# Design review: a nanobody against Porphyromonas structural protein P5

The starting design is a 115-residue nanobody that sits on structural protein P5 from Porphyromonas mainly through its CDR3 loop. Every structure and binding effect described here, however plausible, is a prediction rather than a measurement.

Target sequence: MIKRNNPGNLRPSAQKWQGEITRQGDKYCEFATLEWGCRAMLKLLSTYRTKHKLTTVQGIITRWAPPTDGNDTPGYIRYVSKRLGVAAGAHLSSAQDVALARAMTKVETGQEVPIDVWERAQAMI

Starting design: QLQLVESGGGLVQAGGSMRLSCAASRNFNFAGMGWHRQAPGKQRELVAKINGSGLTYADSVKGRFTISRDNTKNTVYLQMNSLKVEDTAVYYCAAPRGRTDDDYWGQGTQVTVSS

Modelled complex:
């Protein structure tokens, strides 16, 4: 079971995501359904690509889980790169968003979310 | 938790130079850090940003402004040369926050370019 329906361990922000039911003072977002949590994660990855011009495993994970916040960022990058079969510096397009999010969810939660949940979430964007 | 403090702003004549500093309260990854500015009555706009190994500049400042960093001082700089009156704005330092769409922001430093 994905805790808080939050596969990306997203942190609260000034504006709530669609489907977010995070309470005041919570350190992590909570979503009403797993599909809403998956959607928020995919939307944030899209924002990373379009707003921050981050299109590589290395670039994306370094911003998502920076070492200065106590993350094992190199280990995270290695796992995701290996799972996707790409070099850490290789360009990713939106076609890889679901595969990327699934790999990241395994690192964030230790669990897998079924592909059909990701596909439903993507259709909600 | 991360605090950013801008300094170095002030009054300068057109054609002059000025360097802004953004000191961070702790070690941080400079990827995605940058400078934004907001002129009176206008929206905040990106000025310069560190993109991993590369740099991004707004078209209006290319060739005149340079973003740089000093890892030993946890500081990012904006060197501004050939200043114009239209560069007058409050300049803000921003840094990425992980797992969210928000950034960390400083409180800003005023730059006023007089003719």
């Amino acid at each position: 079971m994905i805790k808080r329906n939050n596969p990306g361990n997203l942190r609260p922000s000034a504006q709530k995501w669609q489907g977010e039911i995070t309470r005041q003072g919570d350190k992590y977002c909570e979503f009403a359904t797993l599909e809403w949590g998956c959607r928020a994660m995919l939307k944030l990855l899209s924002t990373y690509r379009t707003k921050h011009k981050l299109t590589t495993v290395q670039g994306i994970i370094t911003r998502w889980a920076p070492p200065t916040d106590g993350n094992d960022t190199p280990g995270y990058i290695r796992y995701v790169s290996k799972r996707l079969g790409v070099a850490a510096g290789a360009h990713l397009s939106s076609a890889q968003d679901v595969a990327l999010a699934r790999a990241m969810t395994k690192v964030e939660t230790g669990q897998e979310v079924p592909i059909d949940v990701w596909e439903r979430a993507q259709a909600m964007i | 938790q991360l605090q950013l403090v801008e300094s170095g702003g002030g009054l300068v004549q057109a054609g002059g130079s000025m360097r802004l500093s953004c000191a961070a309260s702790r070690n941080f990854n400079f990827a995605g850090m940058g400078w934004h500015r907001q002129a009176p009555g206008k929206q905040r706009e990106l000025v310069a940003k560190i993109n991993g190994s590369g740099l991004t500049y707004a078209d209006s400042v290319k060739g005149r402004f340079t973003i740089s960093r000093d890892n030993t001082k946890n500081t990012v700089y904006l060197q501004m040369n050939s200043l114009k009156v239209e560069d007058t704005a409050v300049y803000y330092c921003a840094a990425p926050r992980g797992r969210t769409d928000d950034d960390y922001w400083g409180q800003g430093t005023q730059v006023t370019v007089s003719s």

Numbering runs sequentially along each chain, without an antibody scheme. Binder Arg99 lies among target Asn9, Arg11, Trp64 and Ala65 and forms a salt bridge with target Glu108. Binder Asp101 pairs with target Lys51, while binder Pro96 and Asp103 meet target Arg63. From CDR1, Arg26 and Phe28 reach the target loop around Thr68.

Each mutation is made in the parent sequence, the best design at that point, and compared with it.

## Trial 1: Arg99Ile

Put simply, Arg99Ile is predicted to make this binder stick to the target far less tightly. Arginine supplies extensive packing, a hydrogen bond to target Asn71 and the bridge to target Glu108. A short, branched hydrocarbon cannot make those polar links, though the mutant cannot be placed reliably enough to show what happens. Arg99 stays.

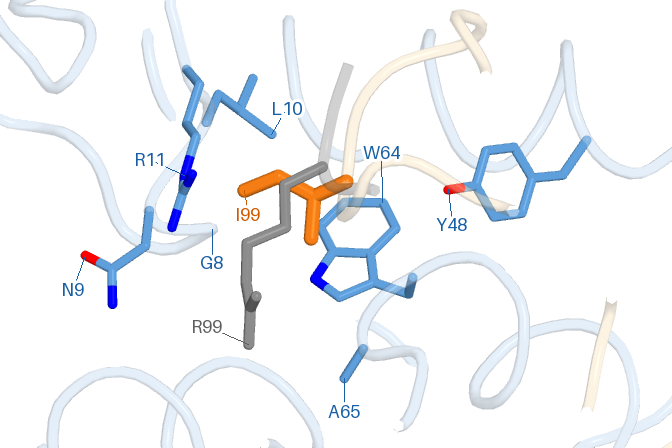
Arg99Ile near target Asn9, Arg11 and Trp64, with the old side chain gray, the new one orange and target residues blue. Only one of the repeated predictions is pictured each time, with dashes for its possible hydrogen bonds; the text counts only contacts that most of the models share.

## Trial 2: Pro96Ser

Within the binder, the Pro96Ser change decreases predicted affinity. Proline rests against target Arg63, whereas serine hydrogen-bonds to it, and binder Arg26 loses its links to target Thr68 and Asp69. The rigid ring may shape CDR3 in a way that a hydrogen bond cannot replace, and proline is kept.

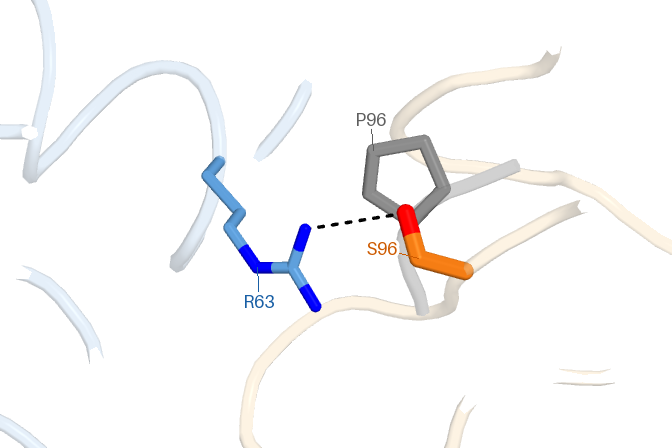
Pro96Ser beside target Arg63.

## Trial 3: Asn51Leu

With Asn51Leu in place, the binder is predicted to outbind the parent sequence. In CDR2, asparagine grazes target His52, while leucine brushes target Leu54, plausibly a better partner for a nonpolar side chain. CDR3 also adjusts, bringing Arg97 against target Arg11 and Thr100 against target Ser13, so the benefit may be partly indirect. Leu51 is carried forward.

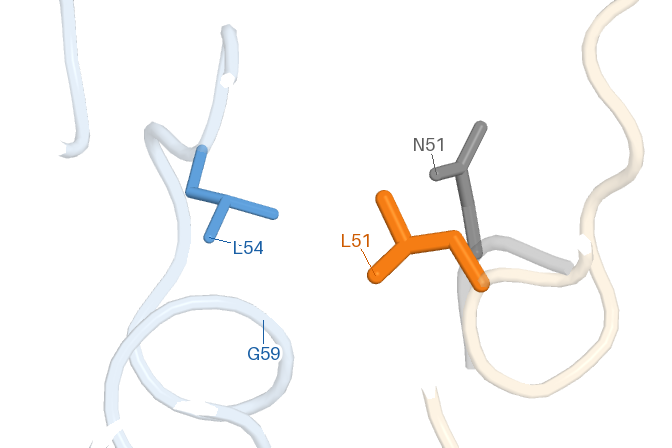
Asn51Leu near target Leu54 and Gly59, with the old binder laid onto the new pose.

## Trial 4: Lys49Leu

Lys49Leu is expected to leave the binder sticking about as tightly as before. The CDR2 lysine only skims target His52, and leucine finds no lasting partner, which suggests that this position contributes little. The parent sequence keeps Lys49.

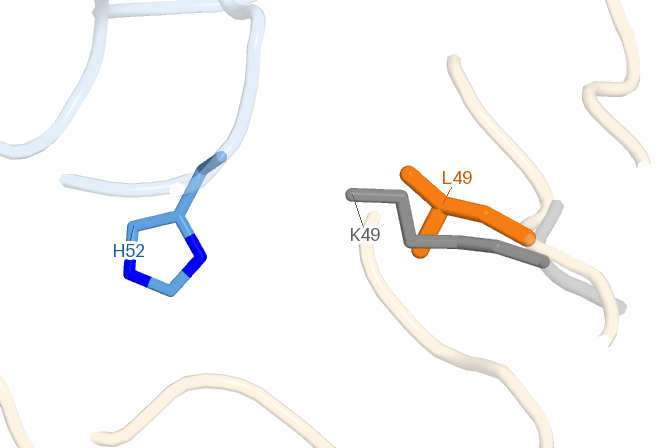
Lys49Leu beside target His52.

## Trial 5: Gly98Tyr

The Gly98Tyr change sharply decreases computed affinity. This CDR3 glycine hydrogen-bonds through its backbone to target Arg11 and Asp69, while the tyrosine variant has no dependable placement. So close a backbone approach probably leaves little room for a side chain. Gly98 remains.

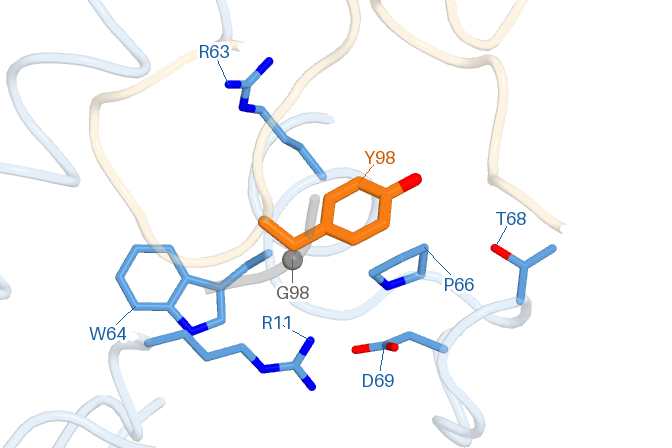
Gly98Tyr among target Arg11, Trp64, Pro66 and Asp69.

## Trial 6: Arg99Gly

With Arg99Gly in place, the binder is predicted to underperform the parent sequence. Glycine preserves the backbone hydrogen bonds with target Arg11 and Trp64 but gives up the side-chain packing and the links to target Asn71 and Glu108. Together with the isoleucine result, this suggests that the site favors arginine's reach and charge, and may tolerate a gap better than an ill-fitting shape. Arginine is retained.

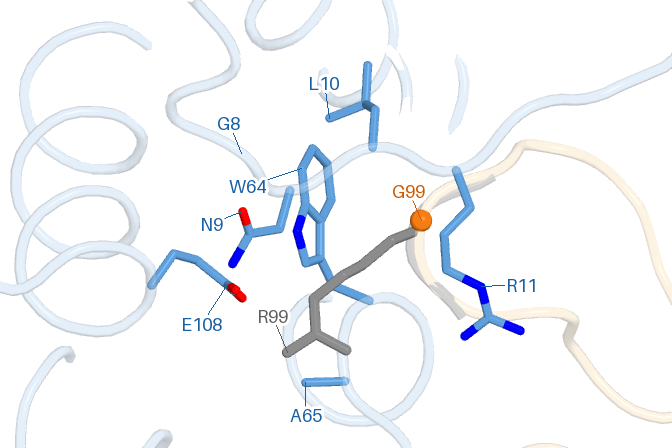
Arg99Gly among target Asn9, Arg11, Trp64 and Glu108.

## Trial 7: Gly98Asn

Gly98Asn makes the modelled binder stick far less tightly. Asparagine still hydrogen-bonds to target Arg11 and Asp69 and adds contact with target Pro66, but binder Arg97 and Arg99 both lose their packing against target Arg11. A side chain here seems to disturb its neighbors, perhaps because the loop needs glycine's small size or backbone freedom. The mutation is dropped.

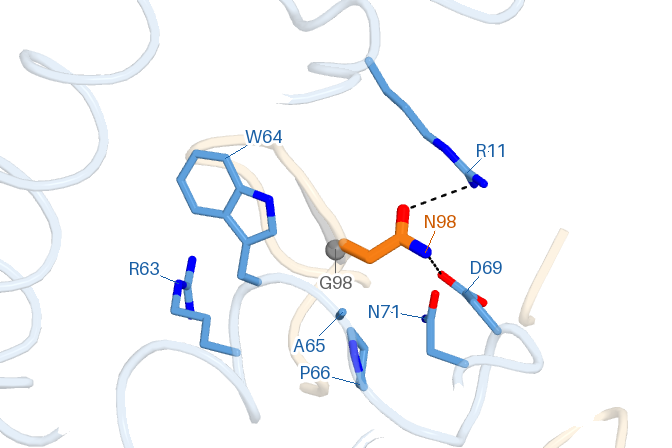
Gly98Asn near target Arg11, Pro66 and Asp69.

## Trial 8: Arg97Asn

Within the binder, Arg97Asn lowers predicted affinity. Arginine lies along target Arg11, despite their like charges, and hydrogen-bonds to the backbone of target Pro12. Asparagine merely grazes target Arg63, and binder Arg99 loses its backbone bond with target Trp64. That disturbance of the loop may matter more than the loss of Arg97's own contacts. Arg97 stays.

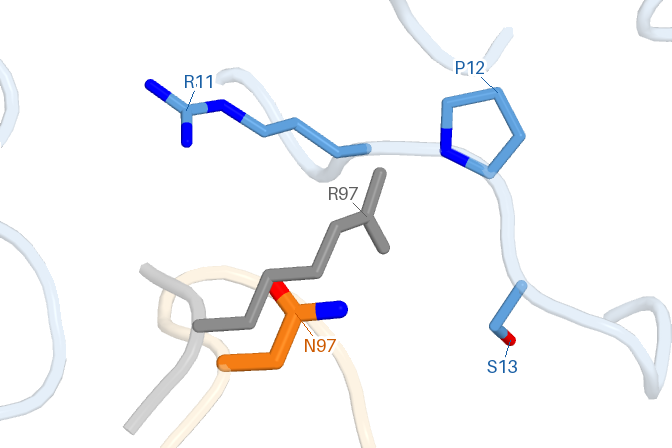
Arg97Asn beside target Arg11, Pro12 and Ser13.

## Trial 9: Phe30Gly

Carrying Phe30Gly, the binder is expected to outbind the parent sequence. The CDR1 phenylalanine has no consistent target contact, and glycine only just reaches target Thr62. Elsewhere, binder Leu2 meets target Thr68 and binder Tyr104 bonds to target Asp69, while binder Asp102 loses contacts. Removing the ring may let the nanobody settle differently, though the local contacts do not explain the gain. Gly30 joins the parent sequence.

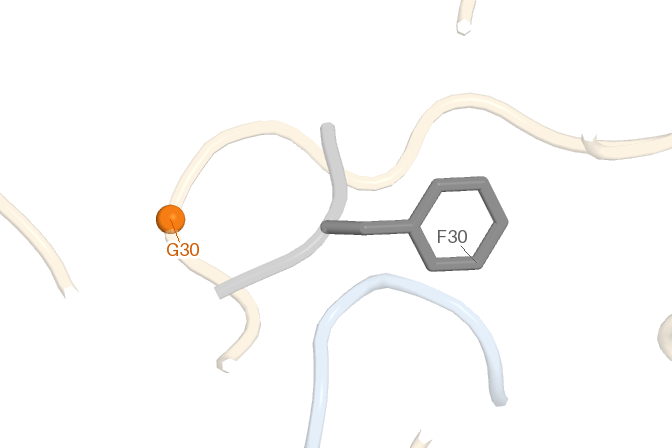
Phe30Gly with the old binder laid onto the new pose and no target residue close enough to draw.

## Trial 10: Gly32Ile

Put simply, Gly32Ile is predicted to make the binder stick more tightly. Glycine hardly reaches target Thr62, whereas isoleucine nestles against target Leu54, Thr62 and Arg63. The branched hydrocarbon probably fills space over the nonpolar parts of those side chains, giving CDR1 a hydrophobic foothold. Ile32 is carried forward.

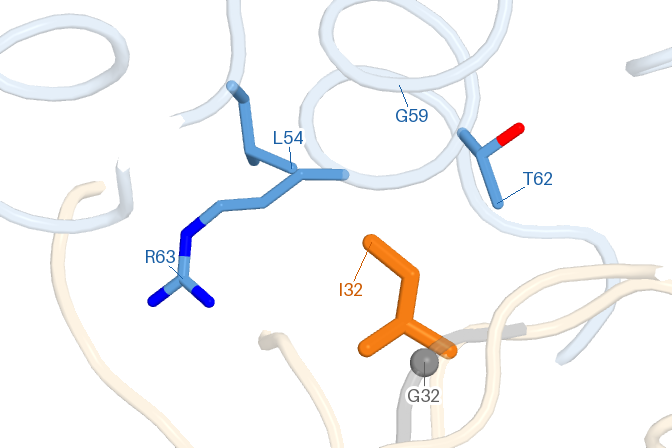
Gly32Ile near target Leu54, Gly59, Thr62 and Arg63.

## Trial 11: Asp103Glu

The Asp103Glu change leaves computed affinity essentially unaltered. Both acids form a salt bridge with target Arg63, whose flexible side chain can presumably accommodate either length. The parent sequence keeps Asp103.

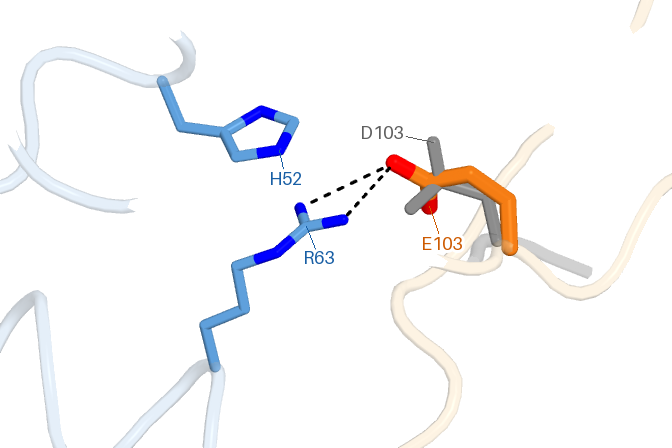
Asp103Glu beside target His52 and Arg63.

## Trial 12: Tyr104Arg

With Tyr104Arg in place, the binder is predicted to match the parent sequence. Tyrosine sits at the fringe of target Arg11 and Asp69, and arginine forms a salt bridge with the latter. However, binder Arg97 and Gly98 lose contacts with target Arg11, which may cancel the benefit. Tyr104 remains.

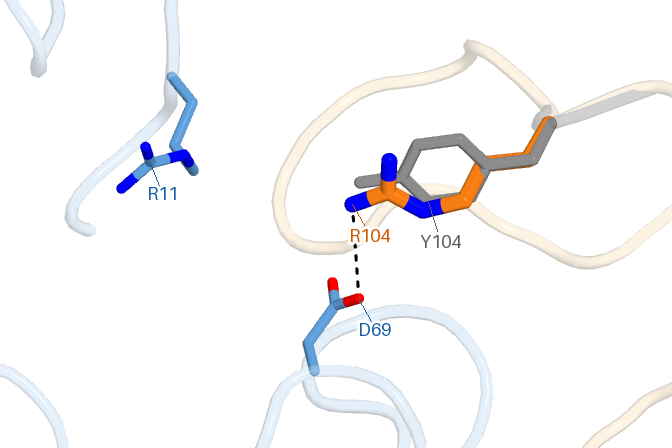
Tyr104Arg near target Arg11 and Asp69.

## Trial 13: Asp101Thr

Asp101Thr leaves the modelled binder sticking much as before. Aspartate touches target Leu44, pairs with target Lys51 and hydrogen-bonds to target His52. Threonine gives up those polar links but lies against target Trp17 as well as Leu44, apparently an even trade. Asp101 is kept.

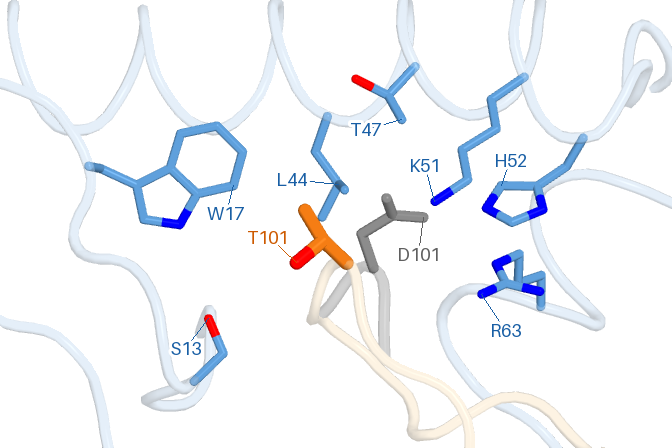
Asp101Thr among target Trp17, Leu44, Lys51 and His52.

## Trial 14: Asp102His

Within the binder, Asp102His does not appreciably alter predicted affinity. Aspartate makes only glancing contacts, while histidine rests on and hydrogen-bonds to target Ser13 and adds a backbone bond to target Arg63. Losses elsewhere in CDR3, at target Arg11 and Glu108, may offset these additions. The mutation is not adopted.

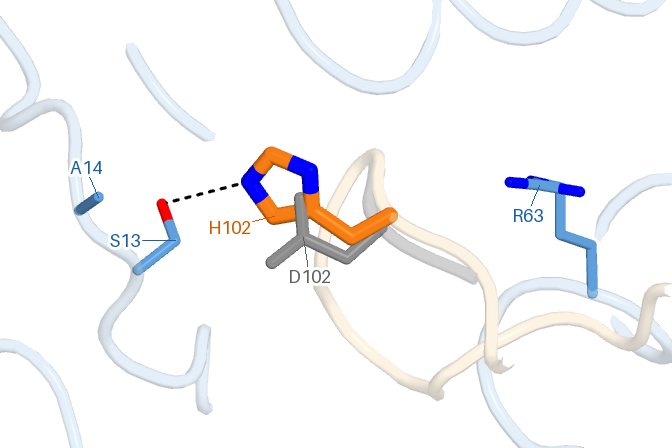
Asp102His near target Ser13, Ala14 and Arg63.

## Trial 15: Pro96Tyr

With Pro96Tyr, predicted binding falls far below that of the parent sequence. Tyrosine still leans on target Arg63, but binder Leu2, Arg26 and Ala31 lose their hold on the target's Pro67–Thr68 stretch. As with serine, distant contacts suffer, suggesting that proline helps set how the whole nanobody sits. Pro96 stays.

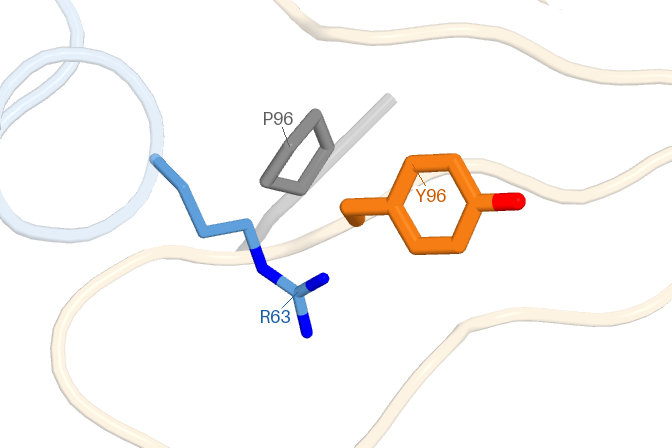
Pro96Tyr beside target Arg63.

## Trial 16: Ile32Arg

Ile32Arg is expected to make the binder stick far less tightly. Isoleucine's fit against target Leu54, Thr62 and Arg63 disappears, and arginine brings a positive charge close to that same Arg63. Binder Ala31, Lys49 and Leu51 also lose contacts. Lost packing and charge repulsion probably both contribute, and Ile32 is retained.

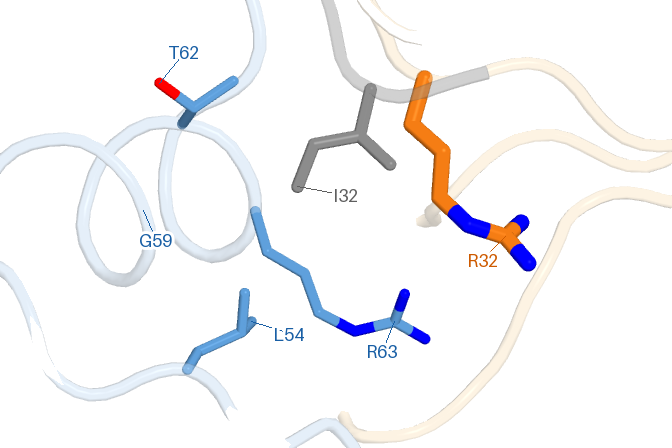
Ile32Arg near target Leu54, Thr62 and Arg63.

## Trial 17: Arg97Trp

The Arg97Trp change has little effect on computed affinity. Tryptophan only brushes target Arg11, Pro12 and Asp69, giving up arginine's packing and hydrogen bond but also removing the like charge beside target Arg11. Unlike asparagine, it leaves the other contacts intact, which may explain why it is tolerated. The parent sequence keeps Arg97.

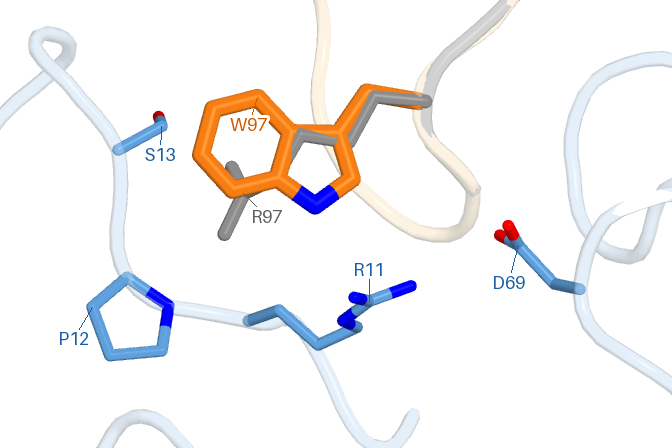
Arg97Trp near target Arg11, Pro12 and Asp69.

## Trial 18: Arg26Gln

With Arg26Gln in place, the binder is predicted to roughly match the parent sequence. Both side chains hydrogen-bond to the backbone of target Thr68, so a neutral donor seems to serve as well as a charged one. Arg26 remains.

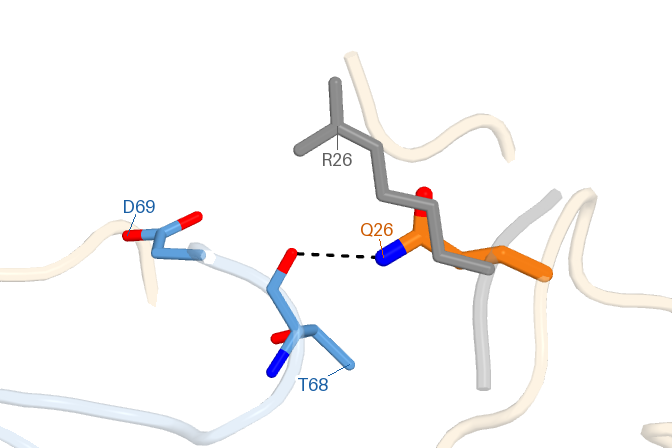
Arg26Gln beside target Thr68 and Asp69.

## The best design and what the target wants

The best design in the series combines Phe30Gly, Gly32Ile and Asn51Leu. It is predicted to bind far better than the starting design, and its interface is modelled with confidence.

Final sequence: QLQLVESGGGLVQAGGSMRLSCAASRNFNGAIMGWHRQAPGKQRELVAKILGSGLTYADSVKGRFTISRDNTKNTVYLQMNSLKVEDTAVYYCAAPRGRTDDDYWGQGTQVTVSS

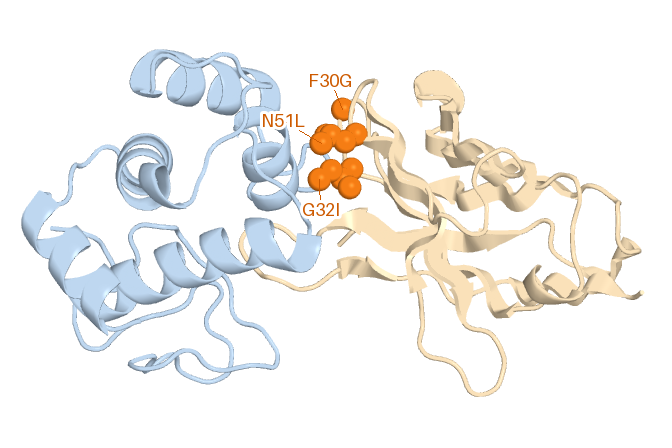
The whole final complex, with the target pale blue, the binder pale orange and side chains that differ from the start as orange spheres.

The predictions favor a CDR3 built around Pro96, Gly98 and Arg99: a rigid ring against target Arg63, a bare backbone bonding to target Arg11 and Asp69, and a long cationic side chain reaching target Asn71 and Glu108. Every replacement tried at these positions lowers predicted binding.

Beside that core, they favor aliphatic side chains at binder positions 32 and 51, facing the target patch around Leu54 and Thr62, and glycine over phenylalanine at position 30. The binder has more freedom elsewhere, with either acid serving at 103, either hydrogen-bond donor at 26, and little change from the mutations tried at 49, 101, 102 and 104. Position 97 accepts arginine or tryptophan but fares worse with asparagine.

The predictions argue against a positive charge at binder position 32, next to target Arg63, and against added bulk at 96 or 98. They also give no reward for new CDR3 contacts that come at the expense of the loop's existing hold on target Arg11.